Fitting a nanobody to an ATP synthase epsilon subunit

How does a protein grip a surface that mixes greasy side chains, scattered charges and stretches with little more than backbone to offer? That is the problem at this site on the epsilon subunit of ATP synthase F1 from Youngiibacter. The target's L15 and I61 are hydrophobic, its E54, K59 and R62 are charged, and its sequence ends in a tail of small residues, G82, A83, A84 and V85.

The target sequence: MKTFKLRIVTSRGRLVKTDVESFSGYTTEGSFQILPDHSPIIAILKDTDFTYSENGVKKSIRLEGGIMKFKENRLTITAARGAAV

The starting binder, a nanobody: EVQLVESGGGLVQAGGFLRLSCELRGSTFDRAGMAWFRQAPGKEREFVAGMARNTNYAEFVKGRFTISRDNAKSTVYLQMSSLKPEDTAIYFCARLLVVATVYRPGDVEYWGRGTQVTVSS

The two are predicted to dock like this:
């Protein structure tokens, strides 16, 4: 299955660095799903749970104060906080 | 500062039991995902049991271990029974970064220092 690189960074440093099959959640403008080779996008994330699939395992993380940028098959998220919920 | 303080390890005979405890200090425990990992000499750290939204166990546990939590004491436990020599390892408490059904070391936000469990034949 195709993947893209996911990086989640907070003030505490990098929380997540891995290859994923998908990343889904909500922006201020609605729901979204990023798949490999998605077109470039920058968006402000809602303070909520986000879901990704890593090697076929579904994982979720709550992010607050997040902004995402997808470019060149890489998803970078900067957030104020992240934690398991 | 977030701190995980394990206790309860020791030397026990095969077939015996132990209860490990891990107190989370310096952070909110009430909804924290918590897990136990273990590392035998010369081996990689491996998942044992996790409790977040759901409770999950590694296959090798086969009902011998039970993870539980006491939110009032900010403490997670691992009740181990029917212990075997192959269970000998350092057991690490972990606060999880994500919710999943199976966990890897990369899914851990904070590690404890570990507590030694030694099972003699």
């Amino acid at each position: 299955m195709k993947t893209f690189k996911l990086r989640i960074v907070t003030s505490r440093g990098r929380l997540v660095k891995t290859d994923v099959e998908s990343f889904s959640g909500y922006t201020t403008e609605g729901s979204f799903q990023i798949l490999p080779d998605h077109s470039p996008i920058i968006a402000i994330l809602k303070d909520t749970d986000f879901t990704y699939s890593e090697n076929g395992v579904k994982k979720s993380i709550r992010l607050e104060g997040g902004i995402m940028k997808f470019k060149e098959n890489r998803l970078t998220i900067t957030a104020a906080r992240g934690a398991a919920v | 500062e977030v701190q995980l303080v394990e206790s309860g390890g020791g030397l026990v005979q095969a077939g015996g039991f132990l209860r490990l405890s891990c107190e989370l200090r310096g952070s909110t425990f009430d909804r924290a995902g918590m897990a136990w990992f273990r590392q035998a000499p010369g081996k990689e750290r491996e998942f044992v049991a996790g409790m977040a939204r759901n409770t999950n166990y590694a296959e090798f546990v086969k009902g011998r271990f039970t993870i539980s939590r006491d939110n009032a004491k900010s403490t997670v436990y691992l009740q181990m029974s029917s212990l075997k020599p192959e269970d000998t390892a350092i057991y690490f408490c972990a606060r999880l970064l994500v919710v999943a059904t199976v966990y890897r070391p990369g899914d851990v936000e904070y590690w404890g220092r570990g507590t030694q469990v030694t099972v003699s034949s």

All structures and binding effects here are computational predictions, and none has been measured. Residues are numbered sequentially along each chain, with no antibody numbering scheme. Each variant carries one substitution and is compared with the template, the best design so far. At the outset, the binder reaches the target mainly through CDR3, the third of its binding loops.

Problem: V99, in the binder's CDR3, makes a backbone-to-backbone hydrogen bond with the target's S60. With V99F, is the binder predicted to become less sticky toward the target?

Solution: Yes, less sticky. F99 keeps the backbone bond, but the binder's V102 loses its contact with the target's V57. The ring brings no new packing and may nudge the rest of the loop out of place.

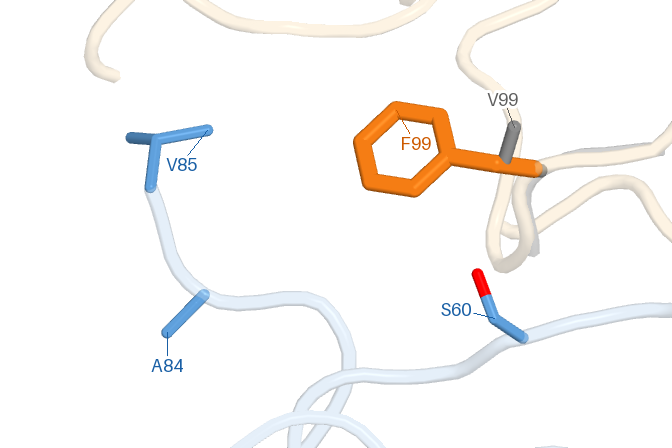
V99F near the target's S60, A84 and V85, with the old side chain in gray, the new one in orange and target residues in blue. The close-ups each come from a single predicted structure, whose polar contacts are dashed; only those that persist from model to model count as bonds in the text.

Problem: Next door, the binder's V98 rests against the target's K59 and I61. After V98A, is the binder expected to attach better than before?

Solution: No, it is expected to attach far less well, and no reliable bound structure emerges. Alanine probably lacks the reach to cover the target's isoleucine and the greasy stem of its lysine.

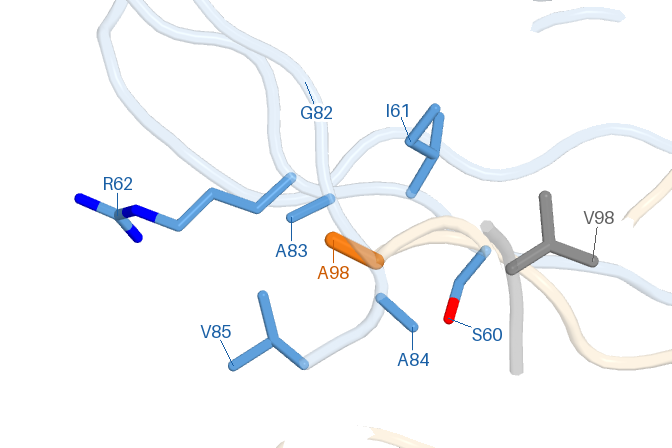
V98A laid onto the template's pose, near the target's S60, I61, R62 and A84.

Problem: The binder's D107, in CDR3, lies against the target's K59 and forms a salt bridge with it, though it also sits near the like-charged E54. Is D107W predicted to be beneficial, detrimental or neutral?

Solution: Strongly detrimental. The complex can no longer be modelled with confidence. Tryptophan removes the repulsion but also the salt bridge, and it adds bulk, so either lost charge or crowding could be responsible.

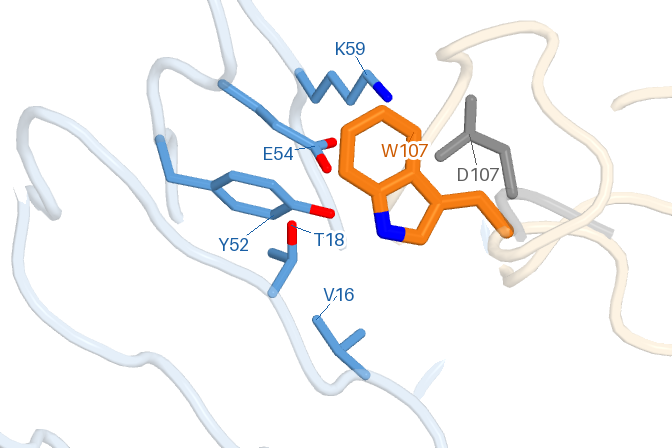
D107W laid onto the template's pose, near the target's Y52, E54 and K59.

Problem: Back to the binder's V98 and its contacts with the target's K59 and I61. Does V98N make the binder less sticky in the model?

Solution: Yes, far less sticky, with no dependable pose. Asparagine is close to valine in size but polar. Taken with the alanine result, this suggests that the position needs both enough bulk and a hydrophobic surface.

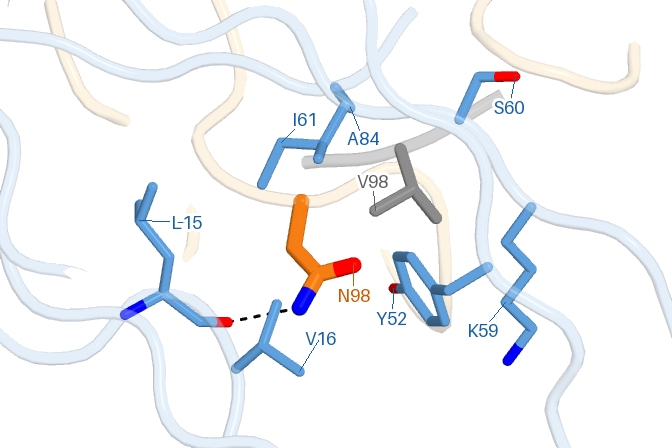
V98N among the target's L15, Y52, K59 and I61.

Problem: A32, in the binder's CDR1, has no consistent contact with the target. Does A32P lead to better predicted attachment?

Solution: Yes, it attaches better in the model. P32 only grazes the target's A84, but the binder's F29 gains packing against the target's G82, A83 and V85, while the V102 contact with the target's V57 disappears. Proline restricts the backbone, so it may hold CDR1 in a shape that presents F29 to the tail. The A32P variant becomes the template.

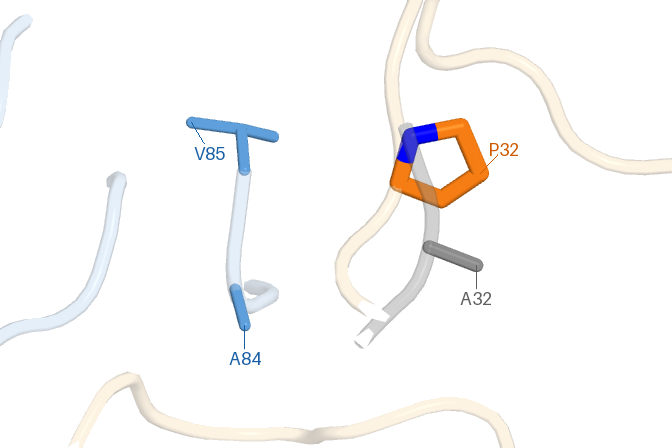
A32P beside the target's A84 and V85.

Problem: In this template, the binder's V99 touches the target's A84 as well as making its backbone bond to S60. Which label fits the prediction for V99F now: beneficial, detrimental or neutral?

Solution: Detrimental. The backbone bond survives, but the contact with A84 does not. Phenylalanine has fallen short in both backgrounds, perhaps because compact, branched valine better suits a segment that pairs with a target strand.

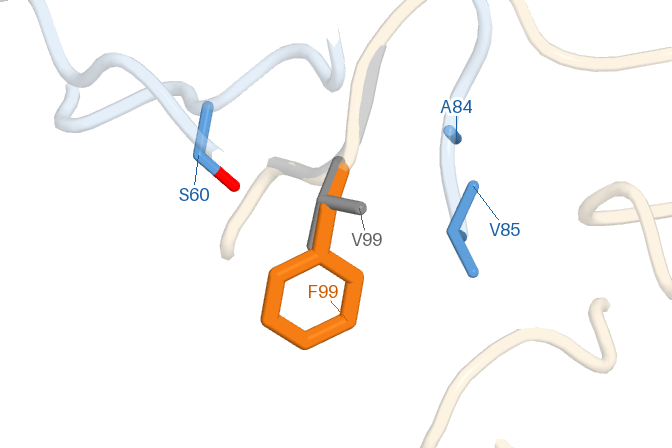
V99F in the A32P background, near the target's S60, A84 and V85.

Problem: The binder's D107 still leans on the target's K59 and pairs with its charge. With D107G, is the binder expected to become less sticky?

Solution: Yes, much less sticky, and its placement becomes uncertain. Glycine cannot crowd anything, though it may loosen the loop. What it shares with tryptophan is the missing negative charge, which points to the salt bridge as the likely common loss.

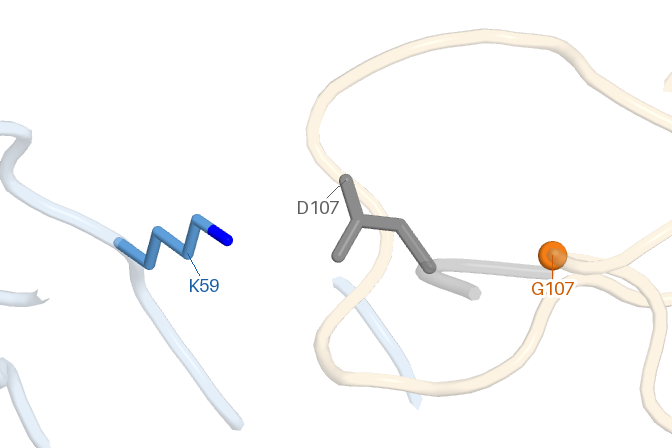
D107G opposite the target's K59.

Problem: L97, in the binder's CDR3, packs against the target's I61 and makes a backbone hydrogen bond with A84. After L97V, does the modelled binder attach better?

Solution: No, it attaches less well. V97 keeps the backbone bond but touches the target's L15 instead of I61. Being hydrophobic is apparently not enough, and leucine's extra length may be what reaches I61.

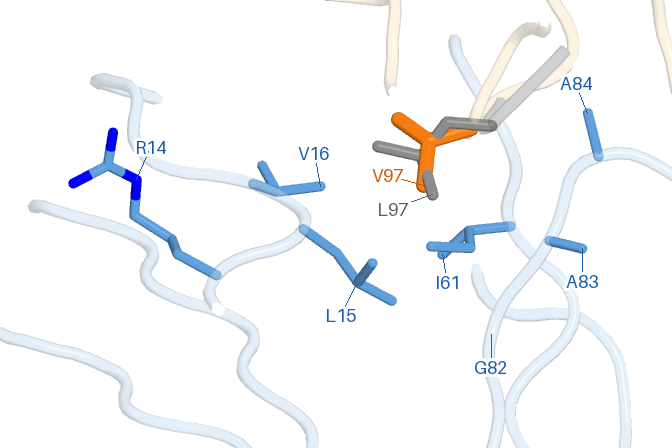
L97V near the target's L15, I61 and A84.

Problem: The binder's F29, in CDR1, lies across the target's R81, G82, A83 and V85. Is the computed effect of F29T beneficial, detrimental or neutral?

Solution: Detrimental. T29 just brushes V85, and although the binder's V102 regains the target's V57, that does not make up the difference. A broad ring can cover a run of small residues in a way that a short, polar side chain probably cannot.

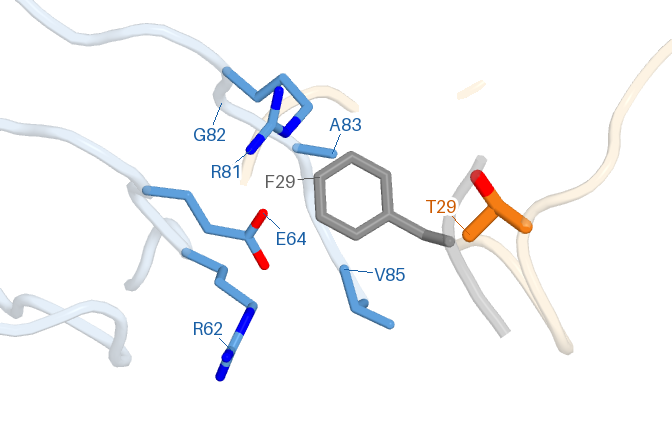
F29T near the target's R81, G82, A83 and V85.

Problem: Return to the binder's L97, with its side chain on the target's I61 and its backbone bonded to A84. Does L97R lower the predicted stickiness?

Solution: Yes, sharply, leaving no trustworthy pose. Arginine has length, but it brings a charge to the hydrophobic patch around the target's L15 and I61. With the valine result, this suggests that both reach and greasiness matter.

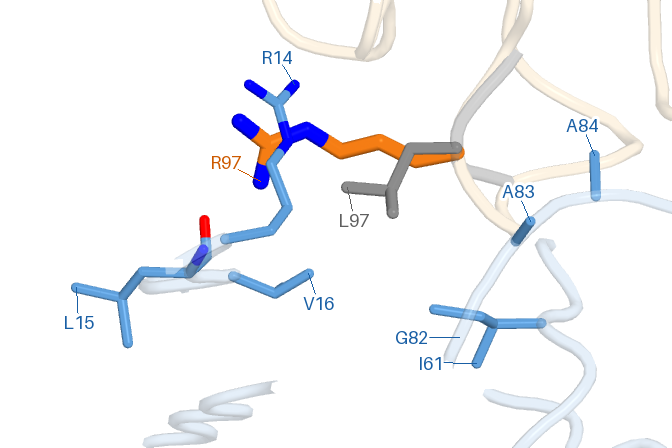
L97R laid onto the template's pose, near the target's R14, L15, I61 and A84.

Problem: The binder's L96, in CDR3, meets the target through a backbone hydrogen bond with A84. Is attachment expected to improve after L96Y?

Solution: No, it is expected to be far weaker, and the model finds no convincing complex. Tyrosine could make the same backbone bond, so the contacts do not explain this. The larger side chain may disturb the loop's own packing.

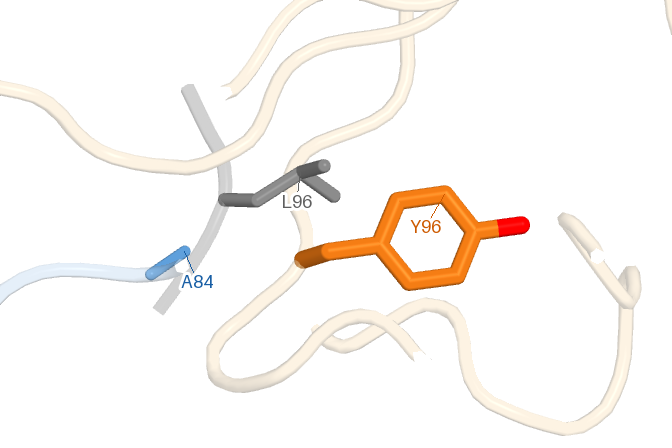
L96Y beside the target's A84.

Problem: R95, at the base of the binder's CDR3, lightly touches the target's G82 and A83. Does the prediction make R95H beneficial, detrimental or neutral?

Solution: Detrimental. H95 has no lasting contact with the target, and the binder's F29 slips off the target's G82. Arginine's long side chain may help organize the surface that receives the tail, which the shorter histidine could do less well.

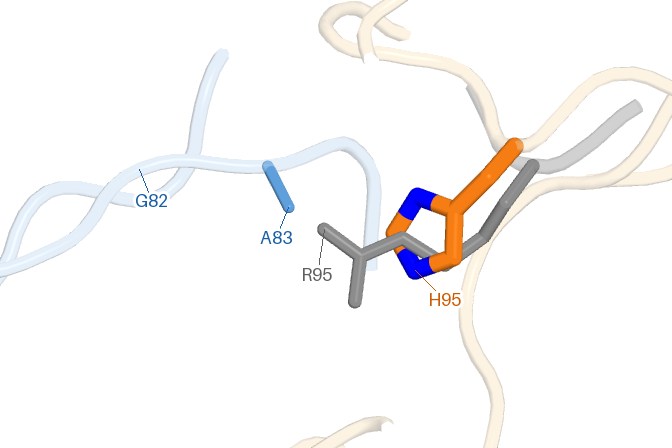
R95H near the target's G82 and A83.

Problem: G33, in the binder's CDR1, forms a backbone hydrogen bond with the target's A84. With G33E, is the modelled binder less sticky?

Solution: Yes, less sticky. E33 presses against A84, but the backbone bond is gone. The binder's F29 also loses the target's G82 and V85, and R53 in CDR2 loses a salt bridge with the target's D49. A long, charged side chain seems to displace the nonpolar tail.

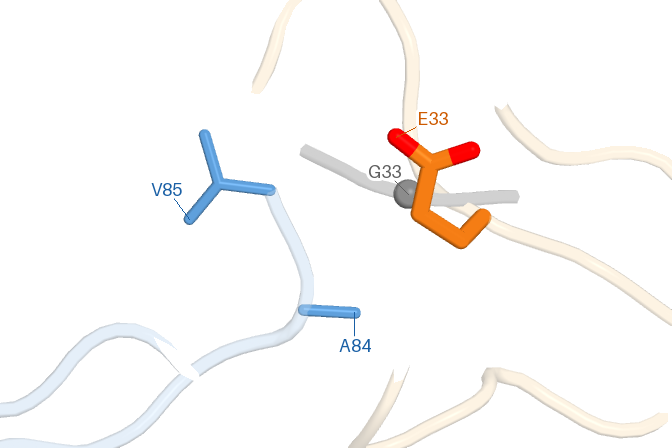
G33E beside the target's A84 and V85.

Problem: G106, in the binder's CDR3, makes no persistent contact with the target. After G106L, is the binder predicted to attach better?

Solution: No, far less well, with no reliable pose. There is no lost contact to blame. Glycine allows backbone angles that leucine resists, and the loop may need them to position the neighbouring D107.

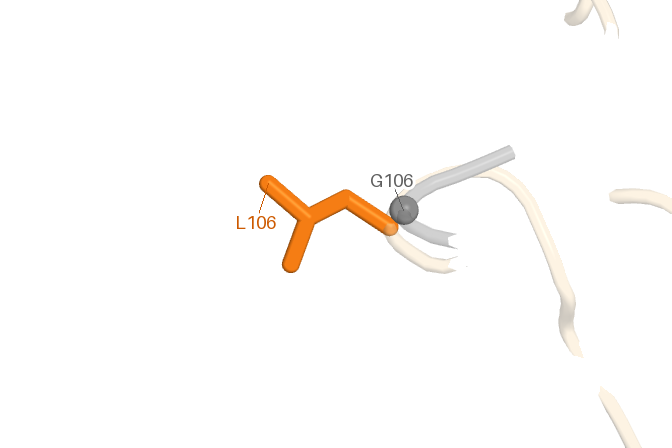
G106L laid onto the template's pose, with no target residue close enough to be drawn.

Problem: The binder's E109, in CDR3, only skims the target's G82 and A83. In the model, is E109W beneficial, detrimental or neutral?

Solution: Beneficial. W109 settles against the target's A83, the binder's R95 gains a hydrogen bond to the backbone of A84, and its R53 gains a backbone bond with V85. The gain comes despite the binder's A100 leaving the target's K59 and its Y110 losing a hydrogen bond to the target's R12. An aromatic face probably suits this uncharged stretch better than a carboxylate. E109W joins A32P in the template.

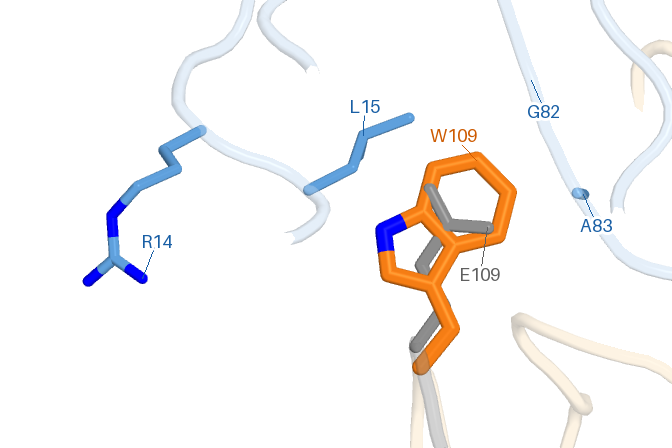
E109W near the target's R14, L15, G82 and A83.

Problem: The binder's G33 still makes its backbone bond with the target's A84. Does G33A leave the binder less sticky in the prediction?

Solution: No, it becomes stickier. A33 keeps the bond and adds packing against the target's A84 and V85. The binder's A100 returns to the target's K59, and its T101 gains a backbone bond with K58. Meanwhile, the binder's R53 gives up hydrogen bonds to the target's S60 and V85 and sits near the like-charged R62. A methyl group seems to fill a small space that glutamate overfills. G33A is carried forward.

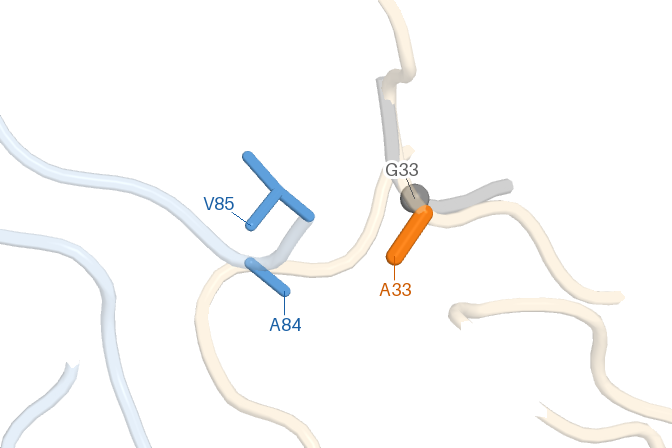
G33A beside the target's A84 and V85.

The best design overall combines A32P, G33A and E109W. It is predicted to bind far better than the starting nanobody, and its interface is modelled with confidence.

Its sequence: EVQLVESGGGLVQAGGFLRLSCELRGSTFDRPAMAWFRQAPGKEREFVAGMARNTNYAEFVKGRFTISRDNAKSTVYLQMSSLKPEDTAIYFCARLLVVATVYRPGDVWYWGRGTQVTVSS

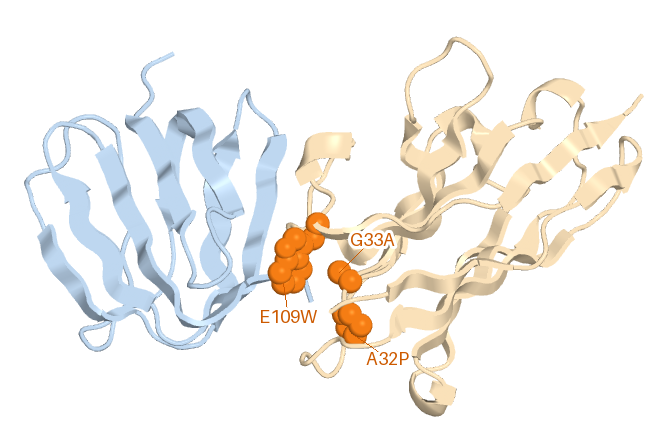
The whole final complex, with the target in pale blue, the binder in pale orange and the side chains that differ from the start as orange spheres.

So what does this target want? Along its K58 to I61 strand, the predictions favor a CDR3 that pairs backbone to backbone through V99 and T101, lays medium-sized hydrophobic side chains at 97 and 98 against I61 and its neighbours, and offers a negative charge at 107 to the target's K59. Around the target's tail, they favor aromatic rings at binder positions 29 and 109, proline at 32, a small alanine at 33 and arginine at 95, with backbone hydrogen bonds holding the target's A84.

The predictions disfavor shorter or polar side chains at binder positions 29, 97 and 98, removal of the charge at 107, and a long acidic residue at 33. They also disfavor the bulkier replacements tried at L96, V99 and G106, so a side chain that makes little contact with the target should not be assumed free to change.